# Reading a nanobody interface with a DUF2190 family protein

The target, a DUF2190 family protein from Alphaproteobacteria: MKNFVQPGDSITLPAPSAVTSGDIVTVGALVGVAATDAETGEGMALATRGVFDLPKGAEVFTVGDVVEASGGAVTALDTGTRVGIVVAAAASGETTARVMLG

The starting nanobody: QVQLQESGGGLVQPGGSLRLSCAASGFPLSRLNMRWYRQAPGEEREFVAFINRDGSGINYADSVKGRFTISRDNGKNTLYLQMNSLKPEDTAVYFCVAQRNNRPVSWGQGTQVTVSS

Predicted complex (target, then binder):
Amino acid sequence: MKNFVQPGDSITLPAPSAVTSGDIVTVGALVGVAATDAETGEGMALATRGVFDLPKGAEVFTVGDVVEASGGAVTALDTGTRVGIVVAAAASGETTARVMLG
Amino acid sequence: QVQLQESGGGLVQPGGSLRLSCAASGFPLSRLNMRWYRQAPGEEREFVAFINRDGSGINYADSVKGRFTISRDNGKNTLYLQMNSLKPEDTAVYFCVAQRNNRPVSWGQGTQVTVSS
Repeated sequence: MKNFVQPGDSITLPAPSAVTSGDIVTVGALVGVAATDAETGEGMALATRGVFDLPKGAEVFTVGDVVEASGGAVTALDTGTRVGIVVAAAASGETTARVMLG
Repeated sequence: QVQLQESGGGLVQPGGSLRLSCAASGFPLSRLNMRWYRQAPGEEREFVAFINRDGSGINYADSVKGRFTISRDNGKNTLYLQMNSLKPEDTAVYFCVAQRNNRPVSWGQGTQVTVSS
């Protein structure tokens, strides 16, 4: 008998708040990108793996920098929930960082 | 599709103040990461300020830090830029920029700010 359920790169769980497709979502230590729109408590499909262009402020990132969620964008990891790792350099004036989830 | 309309530009003396407004329509401001950019004649567009969706993350260009304040009023669906201690080098067309996840950024039409004695 196998304990395998699914690959886990996309999971369905109750939305912690109203979400729109593409939003960064955190549920405790779980983090991902919403693949669907959902209201609070409604099932949402959450991508837990993959590379995404996510909003950033004015921070400069280099490949290998670790980021956390901050109000719908990513910022350098400090005490918050880790979102993933930057996989392409991002200058101060660029609006997104390319982040591999995990 | 979000539409952006800037206002509040004009002619002001050095040391003066202006408040720029950016009215958003067609999408809630509360779901947008917002920015101000500016462009002087013959120059490339320059980052000025950033505010994330809930206002917890704010960044400024070094050239305006301490003089400019970005803010949002989600109830009025409006973004603001308070510009104090204006200098001639602040002369530019100012653009507000909206960012939805999974979408290209949206630009307003711009508002002219001229700082001259």

The site spans target residues T20–D23, D53, P55–E59, S70–A73 and T95–T96, a mixture of strands and loops offering exposed backbone, small side chains and several acidic groups. The nanobody meets it mainly through its three binding loops, CDR1, CDR2 and CDR3. Numbering is sequential along each chain, and residues belong to the binder unless marked as the target's.

Every structure and binding effect here is computed, not measured. Each variant is compared with the baseline, the best design so far.

## D54F

Is D54F predicted to improve on the baseline?

Result: No, it is a step backward. D54 in CDR2 only grazes target G71, and with phenylalanine no reliable binding arrangement emerges. So slight a contact does not explain the loss.

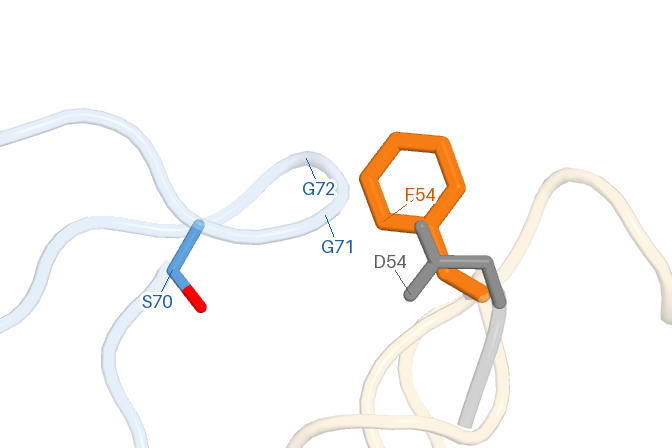
D54F overlaid on the earlier pose near target S70–G72, with the old side chain gray, the new orange and target residues blue. Throughout, dashed lines are the polar contacts of just the one model drawn; only those that persist from model to model count as bonds in the text.

## R35N

With R35N, is predicted binding tightened or loosened?

Result: Loosened, by the look of it. R35 hydrogen-bonds to the backbone of target K56 and T95 and rests against T95. Asparagine probably cannot reach that far, and the variant's placement becomes uncertain.

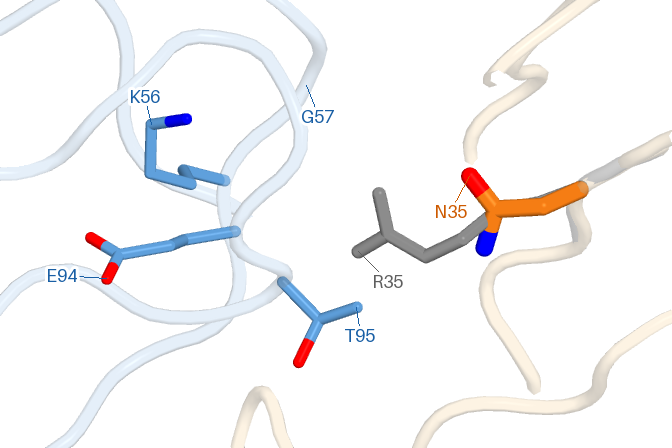
R35N overlaid on the earlier pose near target K56 and T95.

## R53G/N59D

Does R53G/N59D make the modelled association less stable?

Result: Yes, it does. In CDR2, R53 forms a salt bridge with target D23, while N59 bonds to the backbone of target A58. The variant has no dependable pose, and either substitution could be responsible.

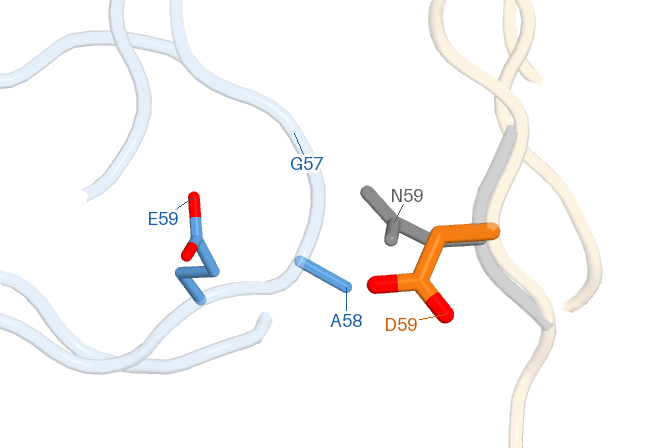
N59D overlaid on the earlier pose near target G57–E59.

## N33L/N101H

Is N33L/N101H a predicted improvement?

Result: Yes, a large one, and it becomes the baseline. In CDR1, L33 packs against target P55, G72 and A73, a nonpolar patch that asparagine only brushed. In CDR3, H101 trades a hydrogen bond to target G22 for bonds to target D23 and the S21 backbone. Either or both could supply the gain.

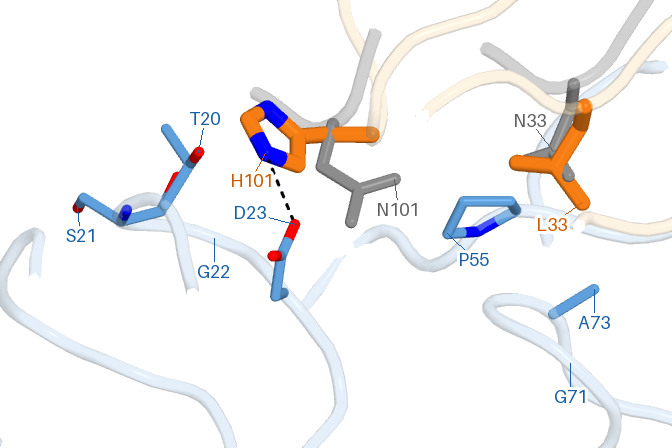
N33L/N101H beside target T20–D23, P55 and A73.

## H101G

Does H101G tighten or loosen computed binding?

Result: It appears to tighten it, and is carried forward. Histidine's packing against target T20, G22 and D23 disappears, but the glycine backbone bonds to D23. Other contacts shift both ways, leaving no clear explanation.

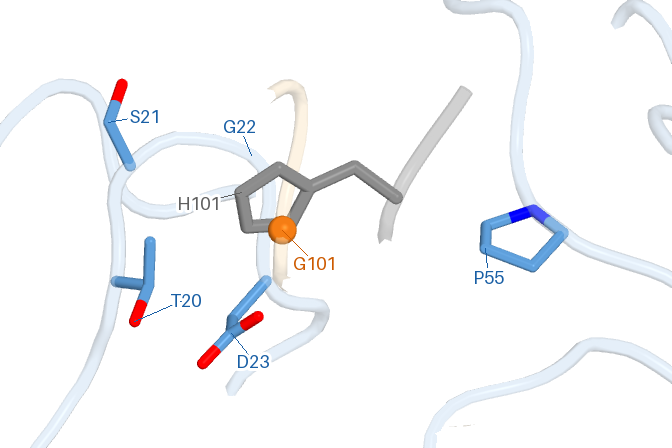
H101G beside target T20–D23.

## R53L

Is the association predicted to be less stable with R53L?

Result: Yes, less stable. Leucine keeps the backbone bond to target G71 and adds packing on target G72, but gives up the salt bridge to target D23. G101 also loses its bond to D23, so that acidic group may be left poorly satisfied.

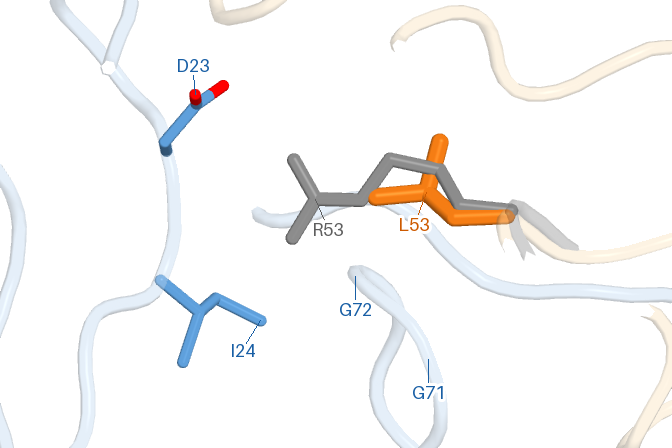
R53L beside target D23, G71 and G72.

## R53H

Would R53H be expected to improve on the baseline?

Result: No, it falls behind. Histidine adds a hydrogen bond to target G71 and contact with target G72, yet also forfeits the salt bridge. In this background, pairing with target D23 seems worth more.

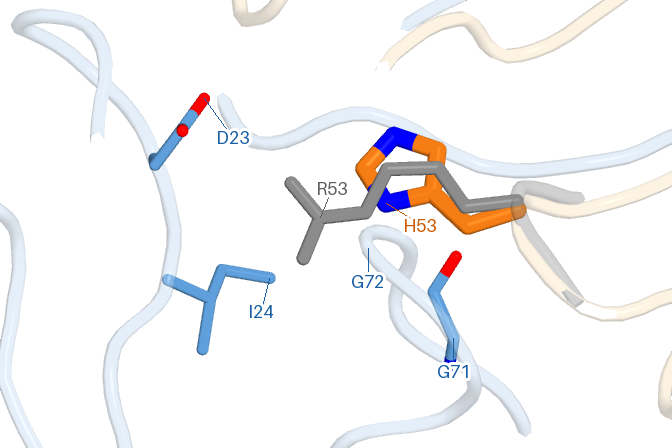
R53H beside target D23, G71 and G72.

## R53L/G101H/P104I

With R53L/G101H/P104I, is modelled binding tighter or looser?

Result: Tighter, it seems, and this is the new baseline. L53 lies against target G71 and G72, H101 bonds to target D23, and I104 skims target T95, where proline had no steady contact. Although R53L and H101 each fared worse separately, histidine may now cover the acid that arginine leaves. I104's share is unknown.

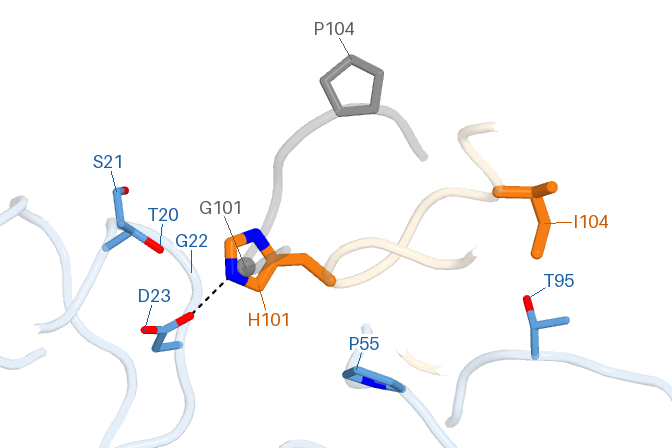
G101H/P104I beside target G22, D23 and T95.

## R35G

Does R35G destabilize the predicted complex?

Result: Yes, greatly. Glycine has no side chain to bond with the target K56 backbone or lean on target T95, and no convincing pose remains. Arginine looks like an anchor.

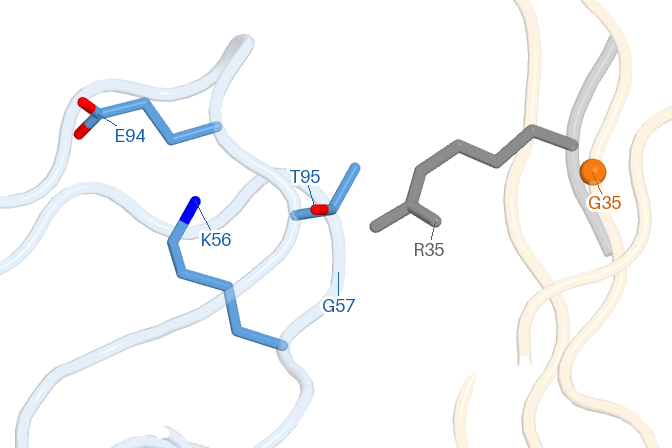
R35G beside target K56 and T95.

## N52F/N102D

Is N52F/N102D predicted to outdo the baseline?

Result: No, it is a long step backward. F52 gains packing but sacrifices asparagine's hydrogen bonds to target S70. D102 puts a negative charge beside target D53, where asparagine sat neutrally. Both are plausible costs.

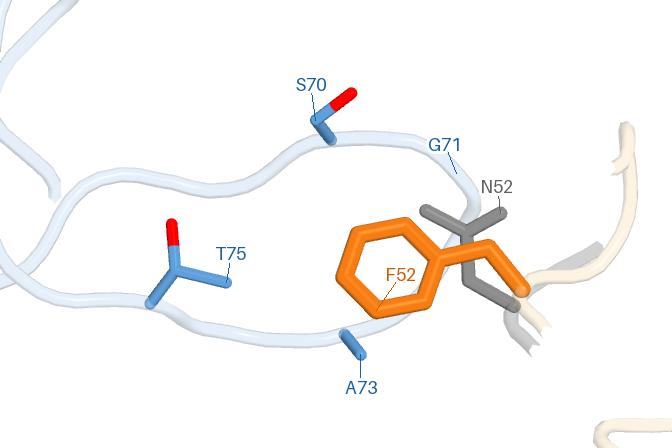
N52F beside target S70, G71 and A73.

## R35D/Q99V

Does R35D/Q99V tighten or loosen predicted binding?

Result: It loosens it sharply, leaving no trustworthy pose. Aspartate cannot donate arginine's hydrogen bond to target K56, nor can valine's side chain replace glutamine's bond to target T95. Given the earlier substitutions at 35, R35D alone might suffice.

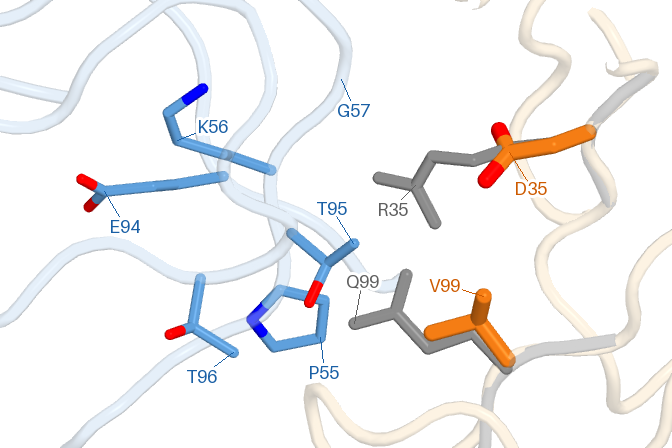
R35D/Q99V overlaid on the earlier pose near target K56 and T95.

## N59I

Does N59I make the computed association less stable?

Result: No, stability is about the same, and the baseline stays. Isoleucine exchanges the hydrogen bond to target A58 for broader packing along target G57–E59, apparently an even trade.

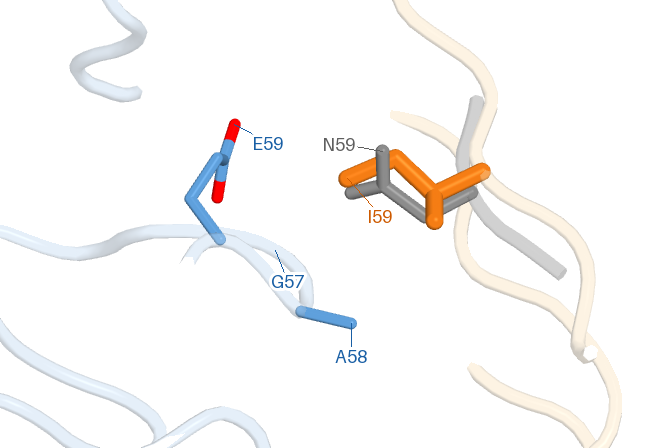
N59I beside target G57–E59.

## L33N/Q99N

Is L33N/Q99N an improvement in the predictions?

Result: No, it is far worse, with no well-defined pose. The variant removes the leucine resting on target P55 and shortens the amide reaching the target T95 backbone. The two effects cannot be separated.

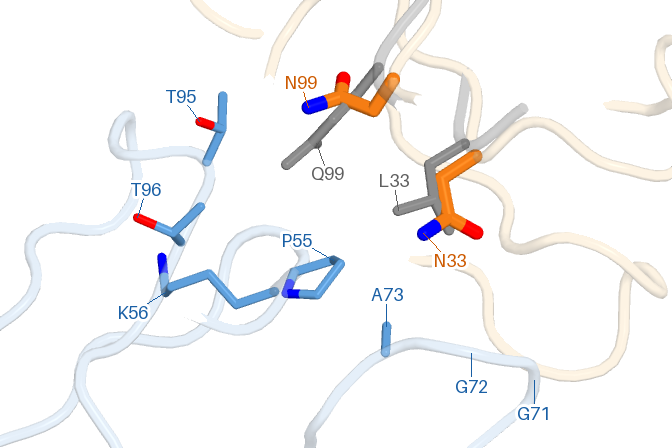
L33N/Q99N beside target P55 and T95.

## G57I

With G57I, is binding expected to tighten or loosen?

Result: Seemingly neither, so G57 stays. Isoleucine reaches target S70, A73 and T75, where glycine hardly touched S70. However, N52 loses a hydrogen bond to target S70 as S56 gains one, and the extra packing brings no net benefit.

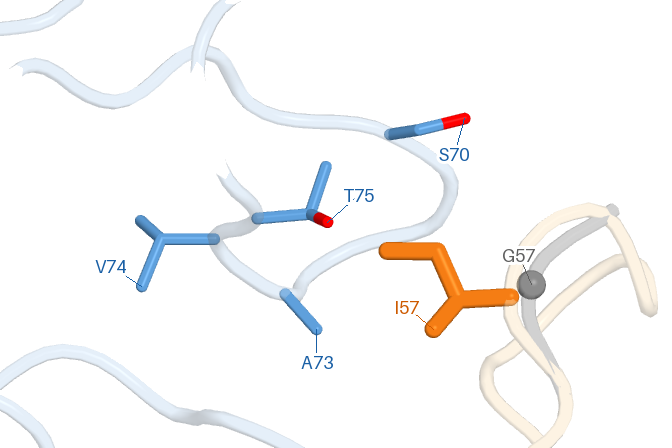
G57I beside target S70, A73 and T75.

## S56T

Does S56T reduce the modelled stability of the complex?

Result: No, it changes little, and S56 is retained. Both side chains sit at the fringe of target S70 and G71, where an added methyl group finds little to do.

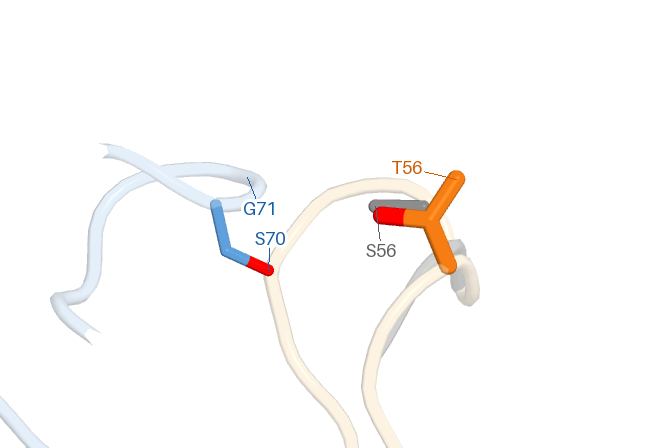
S56T beside target S70 and G71.

## R35Y/R100G

Is R35Y/R100G predicted to beat the baseline?

Result: No, it falls far short. Tyrosine preserves the bond to target K56 and the packing on target T95, but carries no charge. G100 drops arginine's hydrogen bond to target T20 and salt bridge to target D23.

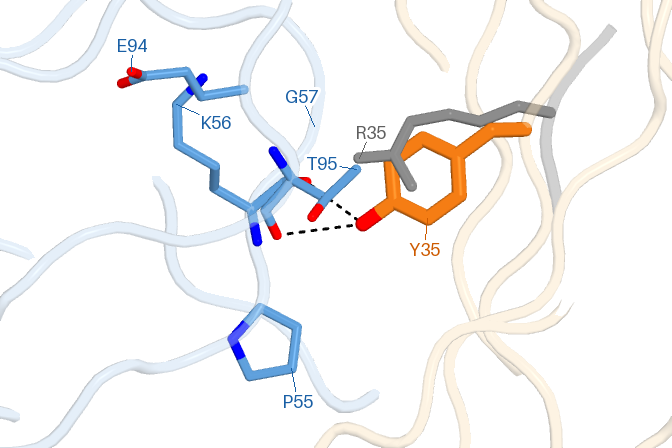
R35Y beside target K56 and T95.

## R100S

Does R100S tighten or loosen computed binding?

Result: Apparently neither, and R100 remains. Serine also abandons target T20 and D23, while H101 picks up contact with T20. The previous loss therefore probably reflects Y35 or glycine's flexibility more than these missing bonds.

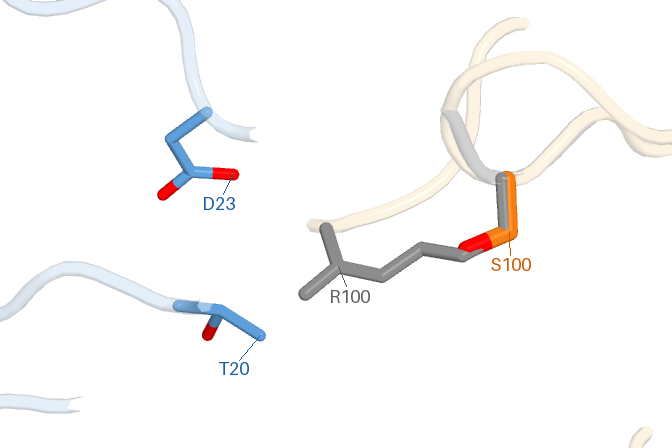
R100S beside target T20 and D23.

## L33Y/L53I/G57I

Is the predicted association less stable with L33Y/L53I/G57I?

Result: Yes, it is. Y33 adds packing and a hydrogen bond to target G72, and I57 reaches target T75, but I53 loses the backbone bond to target G71 and contact with G72. Since G57I alone is neutral, suspicion falls on tyrosine's bulk or isoleucine's branching at 53.

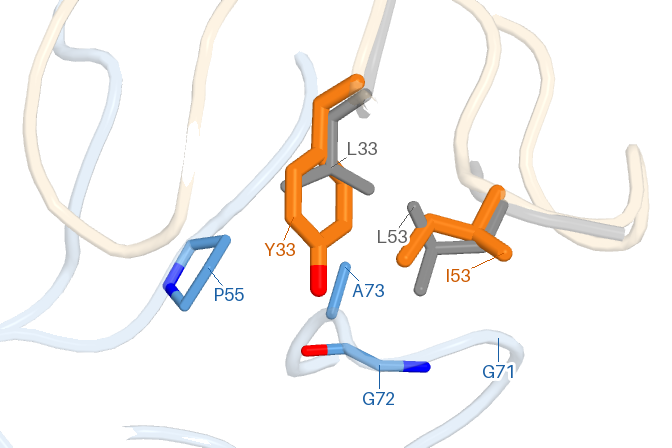
L33Y/L53I beside target P55 and G71–A73.

## N52D/L53R/R100Y

Is N52D/L53R/R100Y predicted to improve on the baseline?

Result: No, it is roughly equal and is not adopted. D52 keeps a bond to the target S70 side chain but loses the one to its backbone. Y100 still bonds to target T20, while the salt bridge to target D23 passes from position 100 to R53. The changes appear to balance.

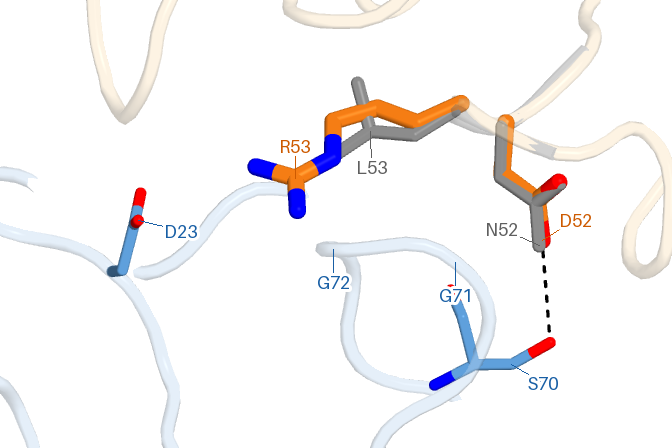
N52D/L53R beside target D23, S70 and G71.

## What the target wants

The best design carries N33L/R53L/N101H/P104I and is predicted to bind far better than the start: QVQLQESGGGLVQPGGSLRLSCAASGFPLSRLLMRWYRQAPGEEREFVAFINLDGSGINYADSVKGRFTISRDNGKNTLYLQMNSLKPEDTAVYFCVAQRHNRIVSWGQGTQVTVSS

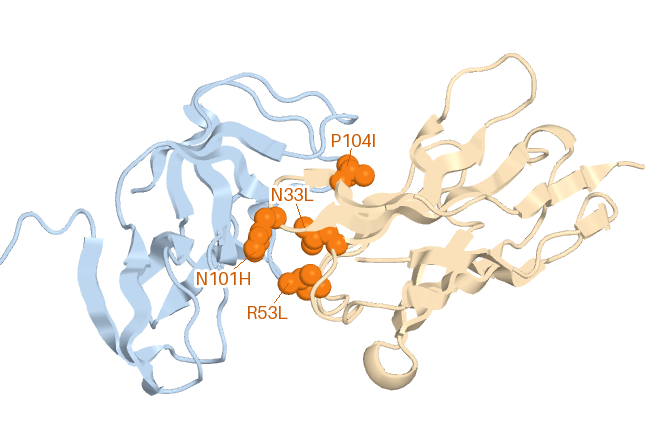
The final complex, with the target pale blue, the binder pale orange and substituted side chains as orange spheres.

The predictions favor a long, positive hydrogen-bond donor at 35, where arginine reaches the target K56 backbone and every variant replacing it loses ground. They also favor leucine at 33 against target P55 and glutamine at 99 toward target T95, though these are only tested in combinations. F47 and F50 supply unvaried aromatic packing along target K56–A58.

In CDR2, the preferred pattern is a small polar residue at 52 for target S70, with the backbone of 53 bonded to target G71. Target D23 seems to want polar partners, but the arrangement can vary: R53 suits the G101 design, while L53 works alongside H101 and I104.

Positions 56, 57, 59 and 100 tolerate the single substitutions tried without gaining from them. The predictions argue against shortening R35 or placing phenylalanine at 54 and, less directly, against aromatic bulk at 33 or 52 and a negative charge at 102 facing target D53.